Researcher: How does a nanobody hold a surface that mixes greasy side chains with acidic ones, spread over helices and loops? The target is bacterioferritin, an iron-storage protein.

Target sequence: MPEPFFVYFNRKLRLREESGPGEISGDIEGVTIMKGNDRVIATLNSLLADELTAISQYIVHSEMCDNWGYGKLHGKNEKRAIDEMKHAERLIGRIIFLEGTPIVNKLNQINIGATVEIQFRDDAQAEVGAIKAYNDAIRVAVEVGDNGSRELMESILKDEEEHLDWLEAQQDQIKQMGIQNYLVEQVD

Starting nanobody, numbered sequentially along the chain: QVQLQESGGGLVQAGSSLRLACAATGSIAGFFMVGWYRQAPGKQRGMVAIIIIFDKTVYADSVKGRFTISRDNAKNTVYLQMNSLKPEDTATYYCHALDIWGSPGTFGRPSYWGQGTQVTVSS

Predicted structure:
């Protein structure tokens, strides 16, 4: 079983000083592949910050649902957080492949909902923002001709769309049956 | 195993300050999340303030600007400074910690809860 991203991630952050792969400088006869990746590396790091933010938000929401006894929502939020961890790992791997330095200690705004309804609103808003960010990033990858980064970003974008679809279905169910009836079904 | 013990609760008048402390029997420095929840009579327990990875803090809207969470890793203690207390802050306050680090291949490792400390704010 692969080691969870959080175990690996925490180990690298708690025990290290600032570090990253050294840039191996050098032009090979008019080819500056490393320079051509700077926009993509910056974009990948921006997406990584968003992924780290989503991981934290979804874990907090998962624990809040567990505190309330909504075991099904606890499990769903936990799984979604794990999916975001896998996205972060793939982004880090791509940045390293491109000889960039992953920025693994930056979080953006985390929005914690005081109720399940607010949590779904906040999480859906995060997924909408992620979808926009990945679409914008794909444009950058296409512009610089980095098809490996484009393919990675497209794969993650599909996962984010699936996350949003699920969240919207929950919001629709709440609208149709009311929050109290919805929550009764979330106890396991 | 980590055990959490809250202290610092009491009865105070509106506008007063209190400082809660949560002492742990072991290191919580590397935990994903440490913080405070509260439960008023007849209400569900809800998040008040937490510290998550990279010392990022999150506060419930009802306490922003009045409450400050901090930690002292050398003492394995988490603090909640509560200023400008209001009657609606009356609750049992619980310390909470979540450890998702440890054994490979596991997530959602046990969360820990204290026994709670009562805060009562009279008008």
């Amino acid at each position: 079983m692969p080691e969870p991203f959080f175990v690996y991630f925490n180990r690298k952050l708690r025990l290290r000083e600032e570090s990253g792969p050294g840039e191996i400088s050098g032009d090979i006869e008019g080819v500056t592949i490393m320079k051509g990746n700077d926009r993509v590396i910056a974009t990948l790091n921006s997406l990584l910050a968003d992924e780290l933010t989503a991981i934290s938000q979804y874990i907090v929401h998962s624990e809040m649902c567990d505190n309330w006894g909504y075991g099904k929502l606890h499990g769903k939020n936990e799984k979604r957080a794990i999916d975001e961890m896998k996205h972060a790992e793939r982004l880090i791997g791509r940045i390293i492949f491109l000889e960039g330095t992953p920025i693994v200690n930056k979080l953006n705004q985390i929005n914690i909902g005081a109720t399940v309804e607010i949590q779904f609103r906040d999480d859906a808003q995060a997924e909408v923002g992620a979808i926009k960010a990945y679409n914008d990033a794909i444009r950058v990858a296409v512009e610089v001709g980095d098809n490996g980064s484009r393919e990675l970003m497209e794969s993650i974008l599909k996962d984010e769309e699936e996350h949003l679809d699920w969240l919207e279905a929950q919001q629709d169910q709440i609208k149709q049956m009311g929050i109290q009836n919805y929550l009764v079904e979330q106890v396991d | 195993q980590v055990q959490l013990q809250e202290s610092g609760g009491g009865l105070v008048q509106a506008g007063s300050s209190l400082r809660l402390a949560c002492a742990a029997t072991g290191s919580i420095a590397g935990f994903f999340m440490v913080g405070w929840y509260r439960q008023a009579p007849g209400k569900q327990r809800g998040m008040v303030a937490i510290i998550i990875i990279f010392d990022k803090t999150v506060y419930a809207d009802s306490v922003k600007g009045r409450f400050t969470i901090s930690r002292d890793n050398a003492k394995n203690t988490v603090y909640l400074q509560m200023n400008s207390l209001k009657p609606e802050d009356t609750a049992t306050y619980y310390c909470h910690a979540l450890d998702i680090w440890g054994s490979p291949g596991t997530f959602g490792r046990p969360s820990y809860w204290g026994q709670g400390t009562q805060v009562t704010v009279s008008s």

Modeller: It has to cover nonpolar patches without stranding charges away from water. In the starting model, the binder's Phe32 and Phe107 lie against helical residues, including the target's Ile59, while its framework reaches the target's Asn67 and Trp68. All structures and binding effects here are computed from modelled interfaces, not measured.

Researcher: The first step is S111G, in CDR3. Does it weaken or strengthen binding?

Modeller: Neither; predicted binding is steady. Ser111 only grazes the target's Glu63, and glycine makes no lasting contact. The binder loses some contacts with Glu63 and Asn67 but gains one with Ile110. The starting design remains the reference, meaning the best so far.

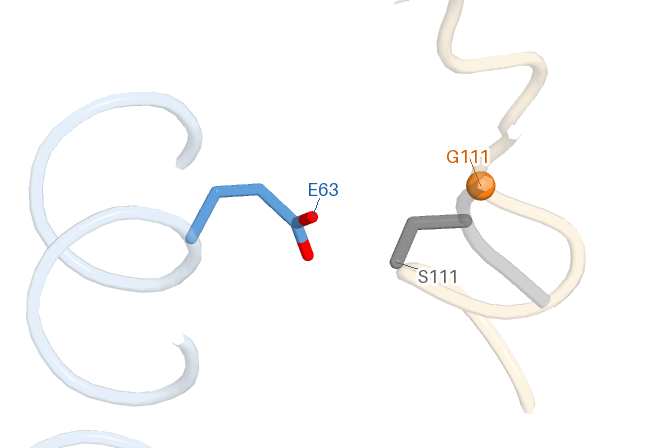
S111G near the target's Glu63, with the old side chain gray, the new orange and target residues blue, as in all close-ups. Only one of the repeated predictions is pictured each time, with dashes for its possible hydrogen bonds; the text counts only contacts that most of the models share.

Researcher: Can you tell me whether I52T in CDR2, with T106Y in CDR3, improves or worsens binding?

Modeller: It worsens predicted binding greatly. Ile52 skims the target's Ser56, Val60, Leu107 and Ile110; the smaller, polar threonine no longer reaches Val60. Position 106 goes from brushing the target's Pro4 to brushing Lys86 and Glu89. The pose moves, and the binder's Phe32 leaves Ile59. Neither change can be blamed alone, and both are dropped.

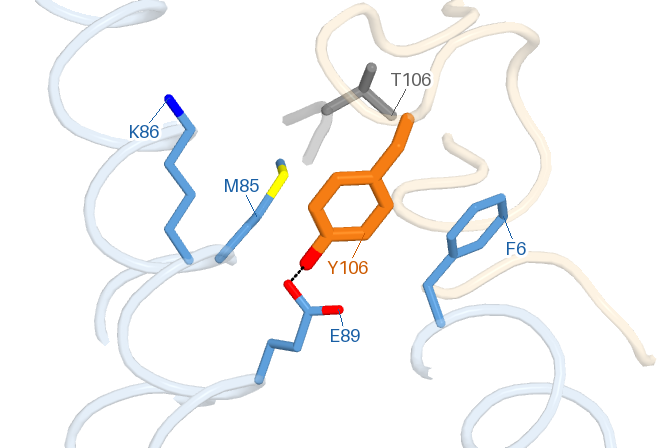
T106Y with the target's Phe6, Met85, Lys86 and Glu89, the old binder overlaid on the new pose.

Researcher: Tell me whether G30I in CDR1, with F107N in CDR3, leaves binding better or worse than the reference.

Modeller: Far worse, by prediction. Gly30 hardly meets the target's Arg14, and isoleucine finds no stable partner. Phe107 lies against the target's Phe6, Ile59, Glu78, Ile82 and Met85, while asparagine holds none of them, and the binder repositions. Uncovering that largely nonpolar patch is a plausible cause, though the changes are not separated.

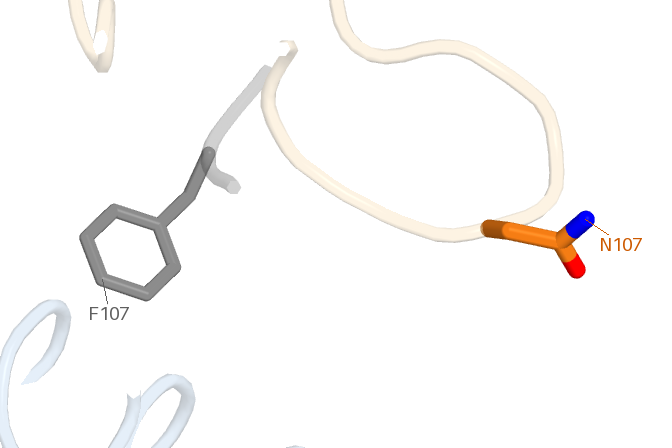
F107N, the old binder overlaid on the new pose, with no target residue close enough to draw.

Researcher: Does G102V, in CDR3, weaken or strengthen binding?

Modeller: It strengthens it in the prediction. Gly102 just touches the target's Val7. Valine nestles against Phe5 and Tyr8, and its backbone hydrogen-bonds to the backbone of Glu3. The pose adjusts, and the binder's Trp101 gives up Phe6 and Asn10. Valine probably helps by offering the aromatic rings a nonpolar surface and restricting a flexible loop. This becomes the reference.

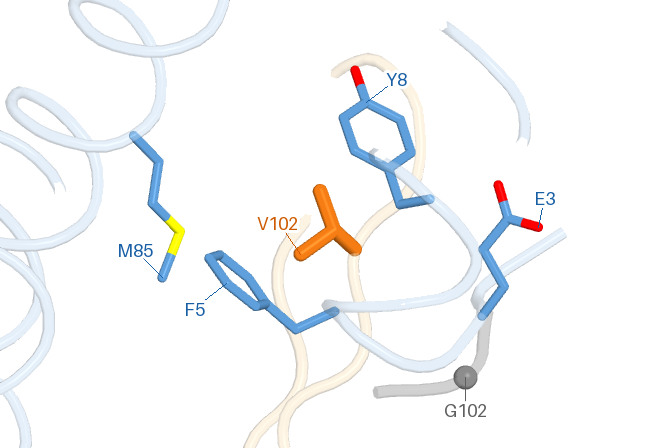
G102V with the target's Glu3, Phe5, Tyr8 and Met85, the old binder overlaid on the new pose.

Researcher: Does L98N, in CDR3, improve or worsen it?

Modeller: It worsens modelled binding sharply. Both residues rest against the target's Glu63, but the binder's Met33 loses Val60 and its Arg109 loses His74. Glutamate has a nonpolar stem, which leucine may cover better than an amide that is costly to strip of water. Leucine stays.

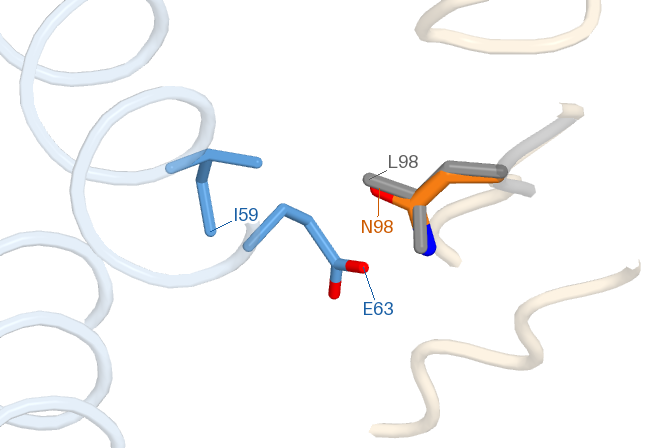
L98N beside the target's Ile59 and Glu63.

Researcher: Is binding better or worse with S111A?

Modeller: Neither; predicted binding looks about equal. Alanine grazes the target's Glu63 as serine does, and a few contacts lapse elsewhere. Together with the glycine result, this suggests the hydroxyl contributes little. The reference is unchanged.

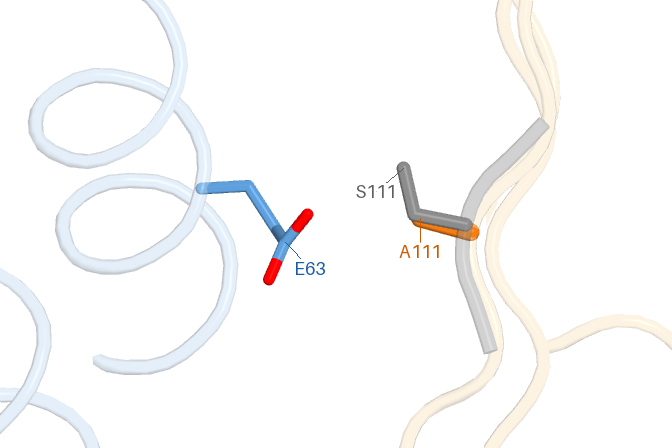
S111A beside the target's Glu63.

Researcher: Do G30N and T106V together weaken or strengthen binding?

Modeller: They are predicted to strengthen it. Asn30 lightly touches the target's Pro4 as well as Phe6, which glycine already skims. Thr106 has no consistent partner, whereas valine, similar in shape but with a methyl replacing the hydroxyl, settles against the target's Pro2. That nonpolar pairing may help, but the credit belongs to the pair. Both enter the reference, alongside Val102.

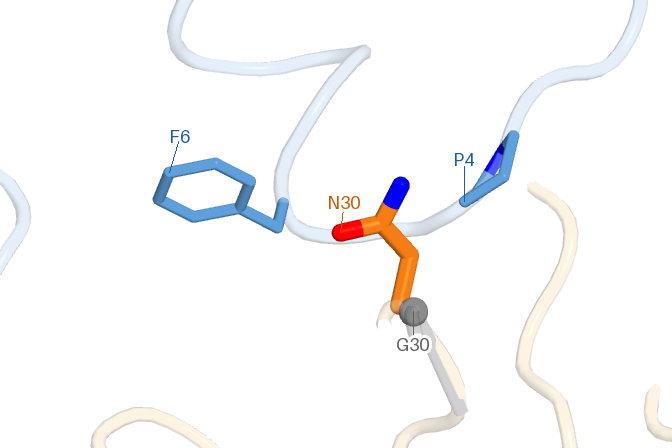
G30N near the target's Pro4 and Phe6.

Researcher: Can you tell me whether V58N in CDR2, with S111A, improves or worsens binding?

Modeller: The pair worsens it in the model. Asn58 still meets the target's Ile112, as valine does, and position 111 still grazes Glu63. The binder's contacts with Pro2, Glu3 and Phe5 thin out. Since S111A is neutral on the earlier reference, I suspect the polar amide against isoleucine. Neither change is kept.

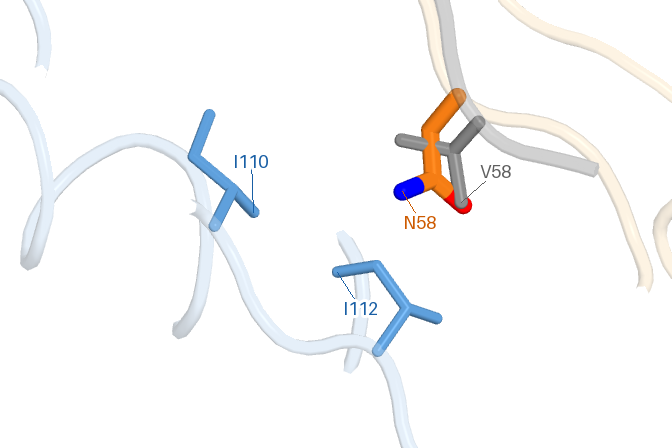
V58N beside the target's Ile110 and Ile112.

Researcher: Tell me whether F32L in CDR1, with H96N in CDR3, leaves binding better or worse.

Modeller: Much worse, as computed. Leucine keeps phenylalanine's contacts with the target's Ser56 and Ile59 and adds Phe6. Asn96 loses histidine's faint touch on Glu63. Further off, the binder's Arg45 loses its hydrogen bonds to Asn67. This step cannot apportion the damage, and the reference stands.

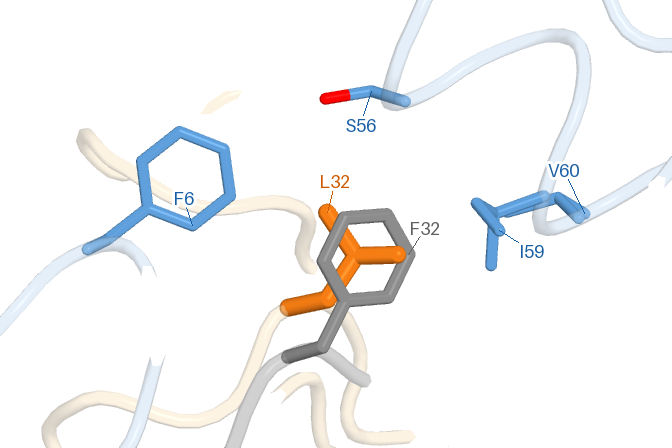
F32L among the target's Phe6, Ser56, Ile59 and Val60.

Researcher: Does D99L, in CDR3, weaken or strengthen binding?

Modeller: It weakens predicted binding. Asp99 only brushes the target's Pro4, leucine finds no regular partner, and the binder's Phe32 gains Phe5. The contacts don't explain the decline; perhaps aspartate supports the loop's shape. It stays.

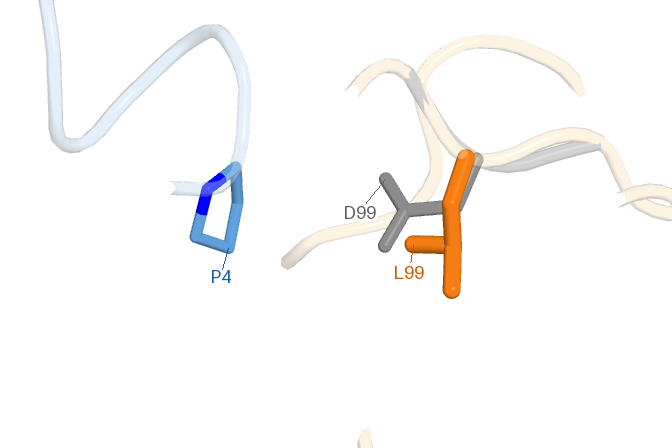
D99L near the target's Pro4.

Researcher: Does S103Y, also in CDR3, improve or worsen it?

Modeller: It is expected to worsen it. Ser103 skims the target's Met1, Pro2 and Tyr8. Tyrosine leans fully on Met1 and Pro2, and the binder's Lys56 gains a hydrogen bond to the backbone of Leu107, but Val106 loses Pro2. The ring may merely displace an existing contact on a chain end that is likely mobile. Serine stays.

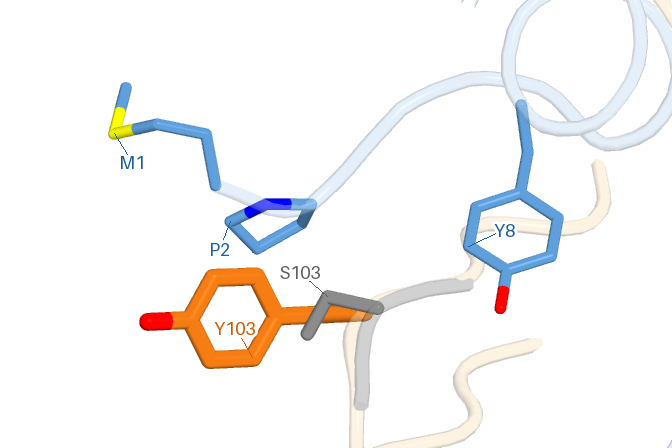
S103Y with the target's Met1, Pro2 and Tyr8.

Researcher: Does T57L, in CDR2, leave binding better or worse than the reference?

Modeller: Worse, in the prediction. Neither residue has a lasting target contact, although the binder's Val106 again loses Pro2. The contacts offer no direct explanation. Threonine's branched side chain may suit the local strand better, and it is retained.

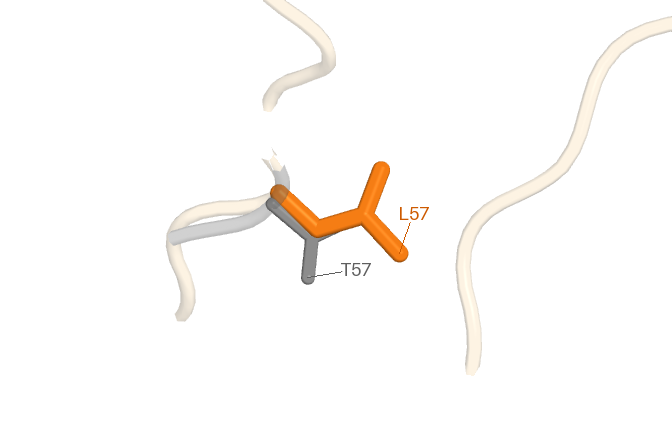
T57L, with no target residue close enough to draw.

Researcher: Does F107M weaken or strengthen binding?

Modeller: It weakens modelled binding. Methionine keeps the ring's contacts with the target's Glu78, Ile82 and Met85 and adds Phe6, while the binder's Trp101 loses Glu3 and Val106 loses Pro2. With asparagine also faring poorly here, albeit in a pair, I infer that this patch prefers a broad, rigid, nonpolar ring. Phenylalanine stays.

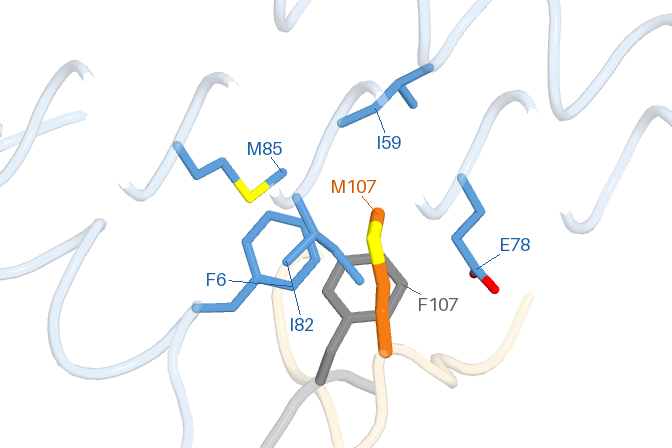
F107M among the target's Phe6, Ile59, Glu78, Ile82 and Met85.

Researcher: Can you tell me whether F32L alone improves or worsens binding?

Modeller: It worsens predicted binding severely. Leucine trades the target's Ser56 and Ile59 for Phe6, the pose changes, and the binder's Ile100 loses its backbone hydrogen bond with Phe5. So F32L is harmful even without H96N. Both leucine designs reach Phe6 and both fare badly, suggesting that the aromatic ring seats the binder in a way leucine cannot. The reference holds.

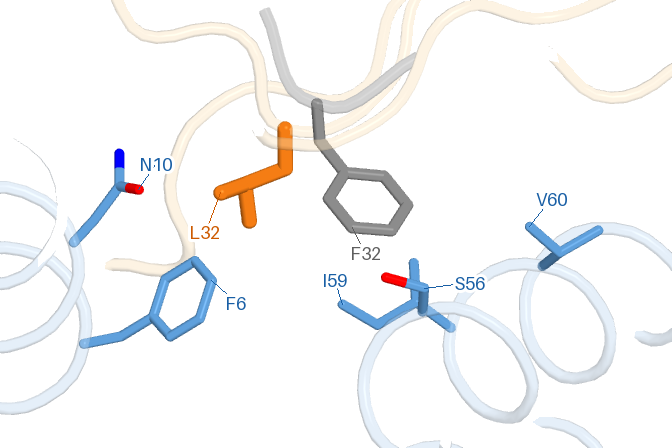
F32L with the target's Phe6, Asn10, Ser56, Ile59 and Val60, the old binder overlaid on the new pose.

Researcher: Tell me whether P110K, in CDR3, leaves binding better or worse.

Modeller: Better, by prediction. Neither proline nor lysine steadily contacts the target. However, the binder's neighbouring Arg109 switches its salt bridge from Glu78 to Asp66, and Val102 loses Phe5. Removing proline may free the backbone to reposition that arginine, and extra positive charge may suit this acidic area. The change joins the reference.

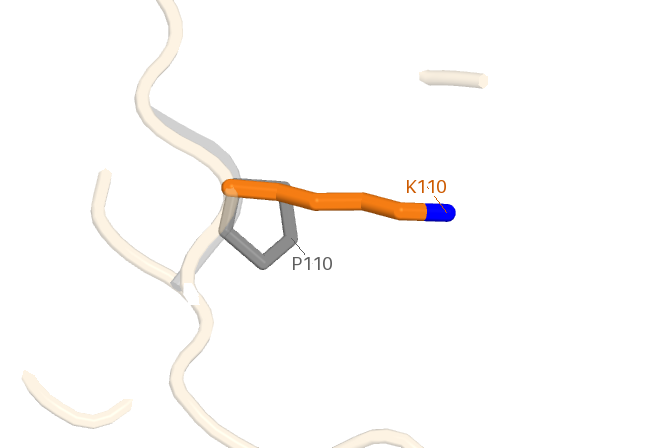
P110K, with no target residue close enough to draw.

Researcher: Which design comes out best overall?

Modeller: The one carrying G30N, G102V, T106V and P110K. Its predicted binding is far better than the start's, and its modelled interface is confident.

Final sequence: QVQLQESGGGLVQAGSSLRLACAATGSIANFFMVGWYRQAPGKQRGMVAIIIIFDKTVYADSVKGRFTISRDNAKNTVYLQMNSLKPEDTATYYCHALDIWVSPGVFGRKSYWGQGTQVTVSS

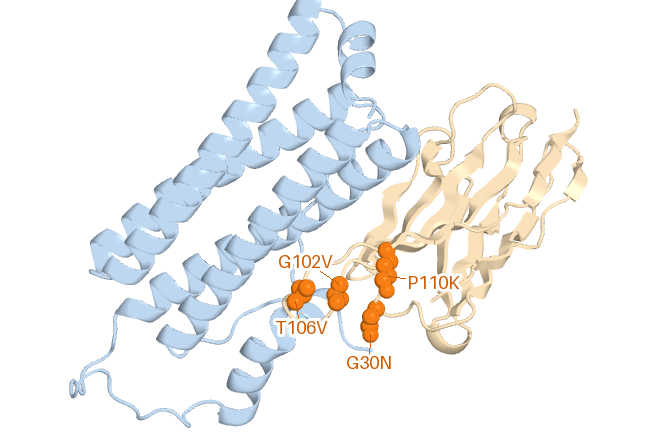
The final complex, target pale blue and binder pale orange, with side chains that differ from the start as orange spheres.

Researcher: What does this target want from a binder?

Modeller: The predictions favor phenylalanine at binder position 32, against the target's Ser56, Ile59 and Val60, and at 107, against Ile59, Glu78, Ile82 and Met85. They favor nonpolar side chains at 98, beside Glu63, and probably at 58, beside Ile112. In the final model, the binder's Arg109 forms salt bridges with Glu63 and Asp66, its Arg45 hydrogen-bonds to Asn67, and its Ile53, Phe54 and Trp101 cover the target's N-terminal stretch.

Valine at 102, lysine at 110 and the Asn30–Val106 pair are also favored, though none holds a firm target contact in that model, so they may act through loop shape. Position 111 tolerates small residues. The predictions argue against swapping either central phenylalanine for an aliphatic chain, putting asparagine at those nonpolar contacts, or adding hydrophobic bulk at 57, 99 or 103.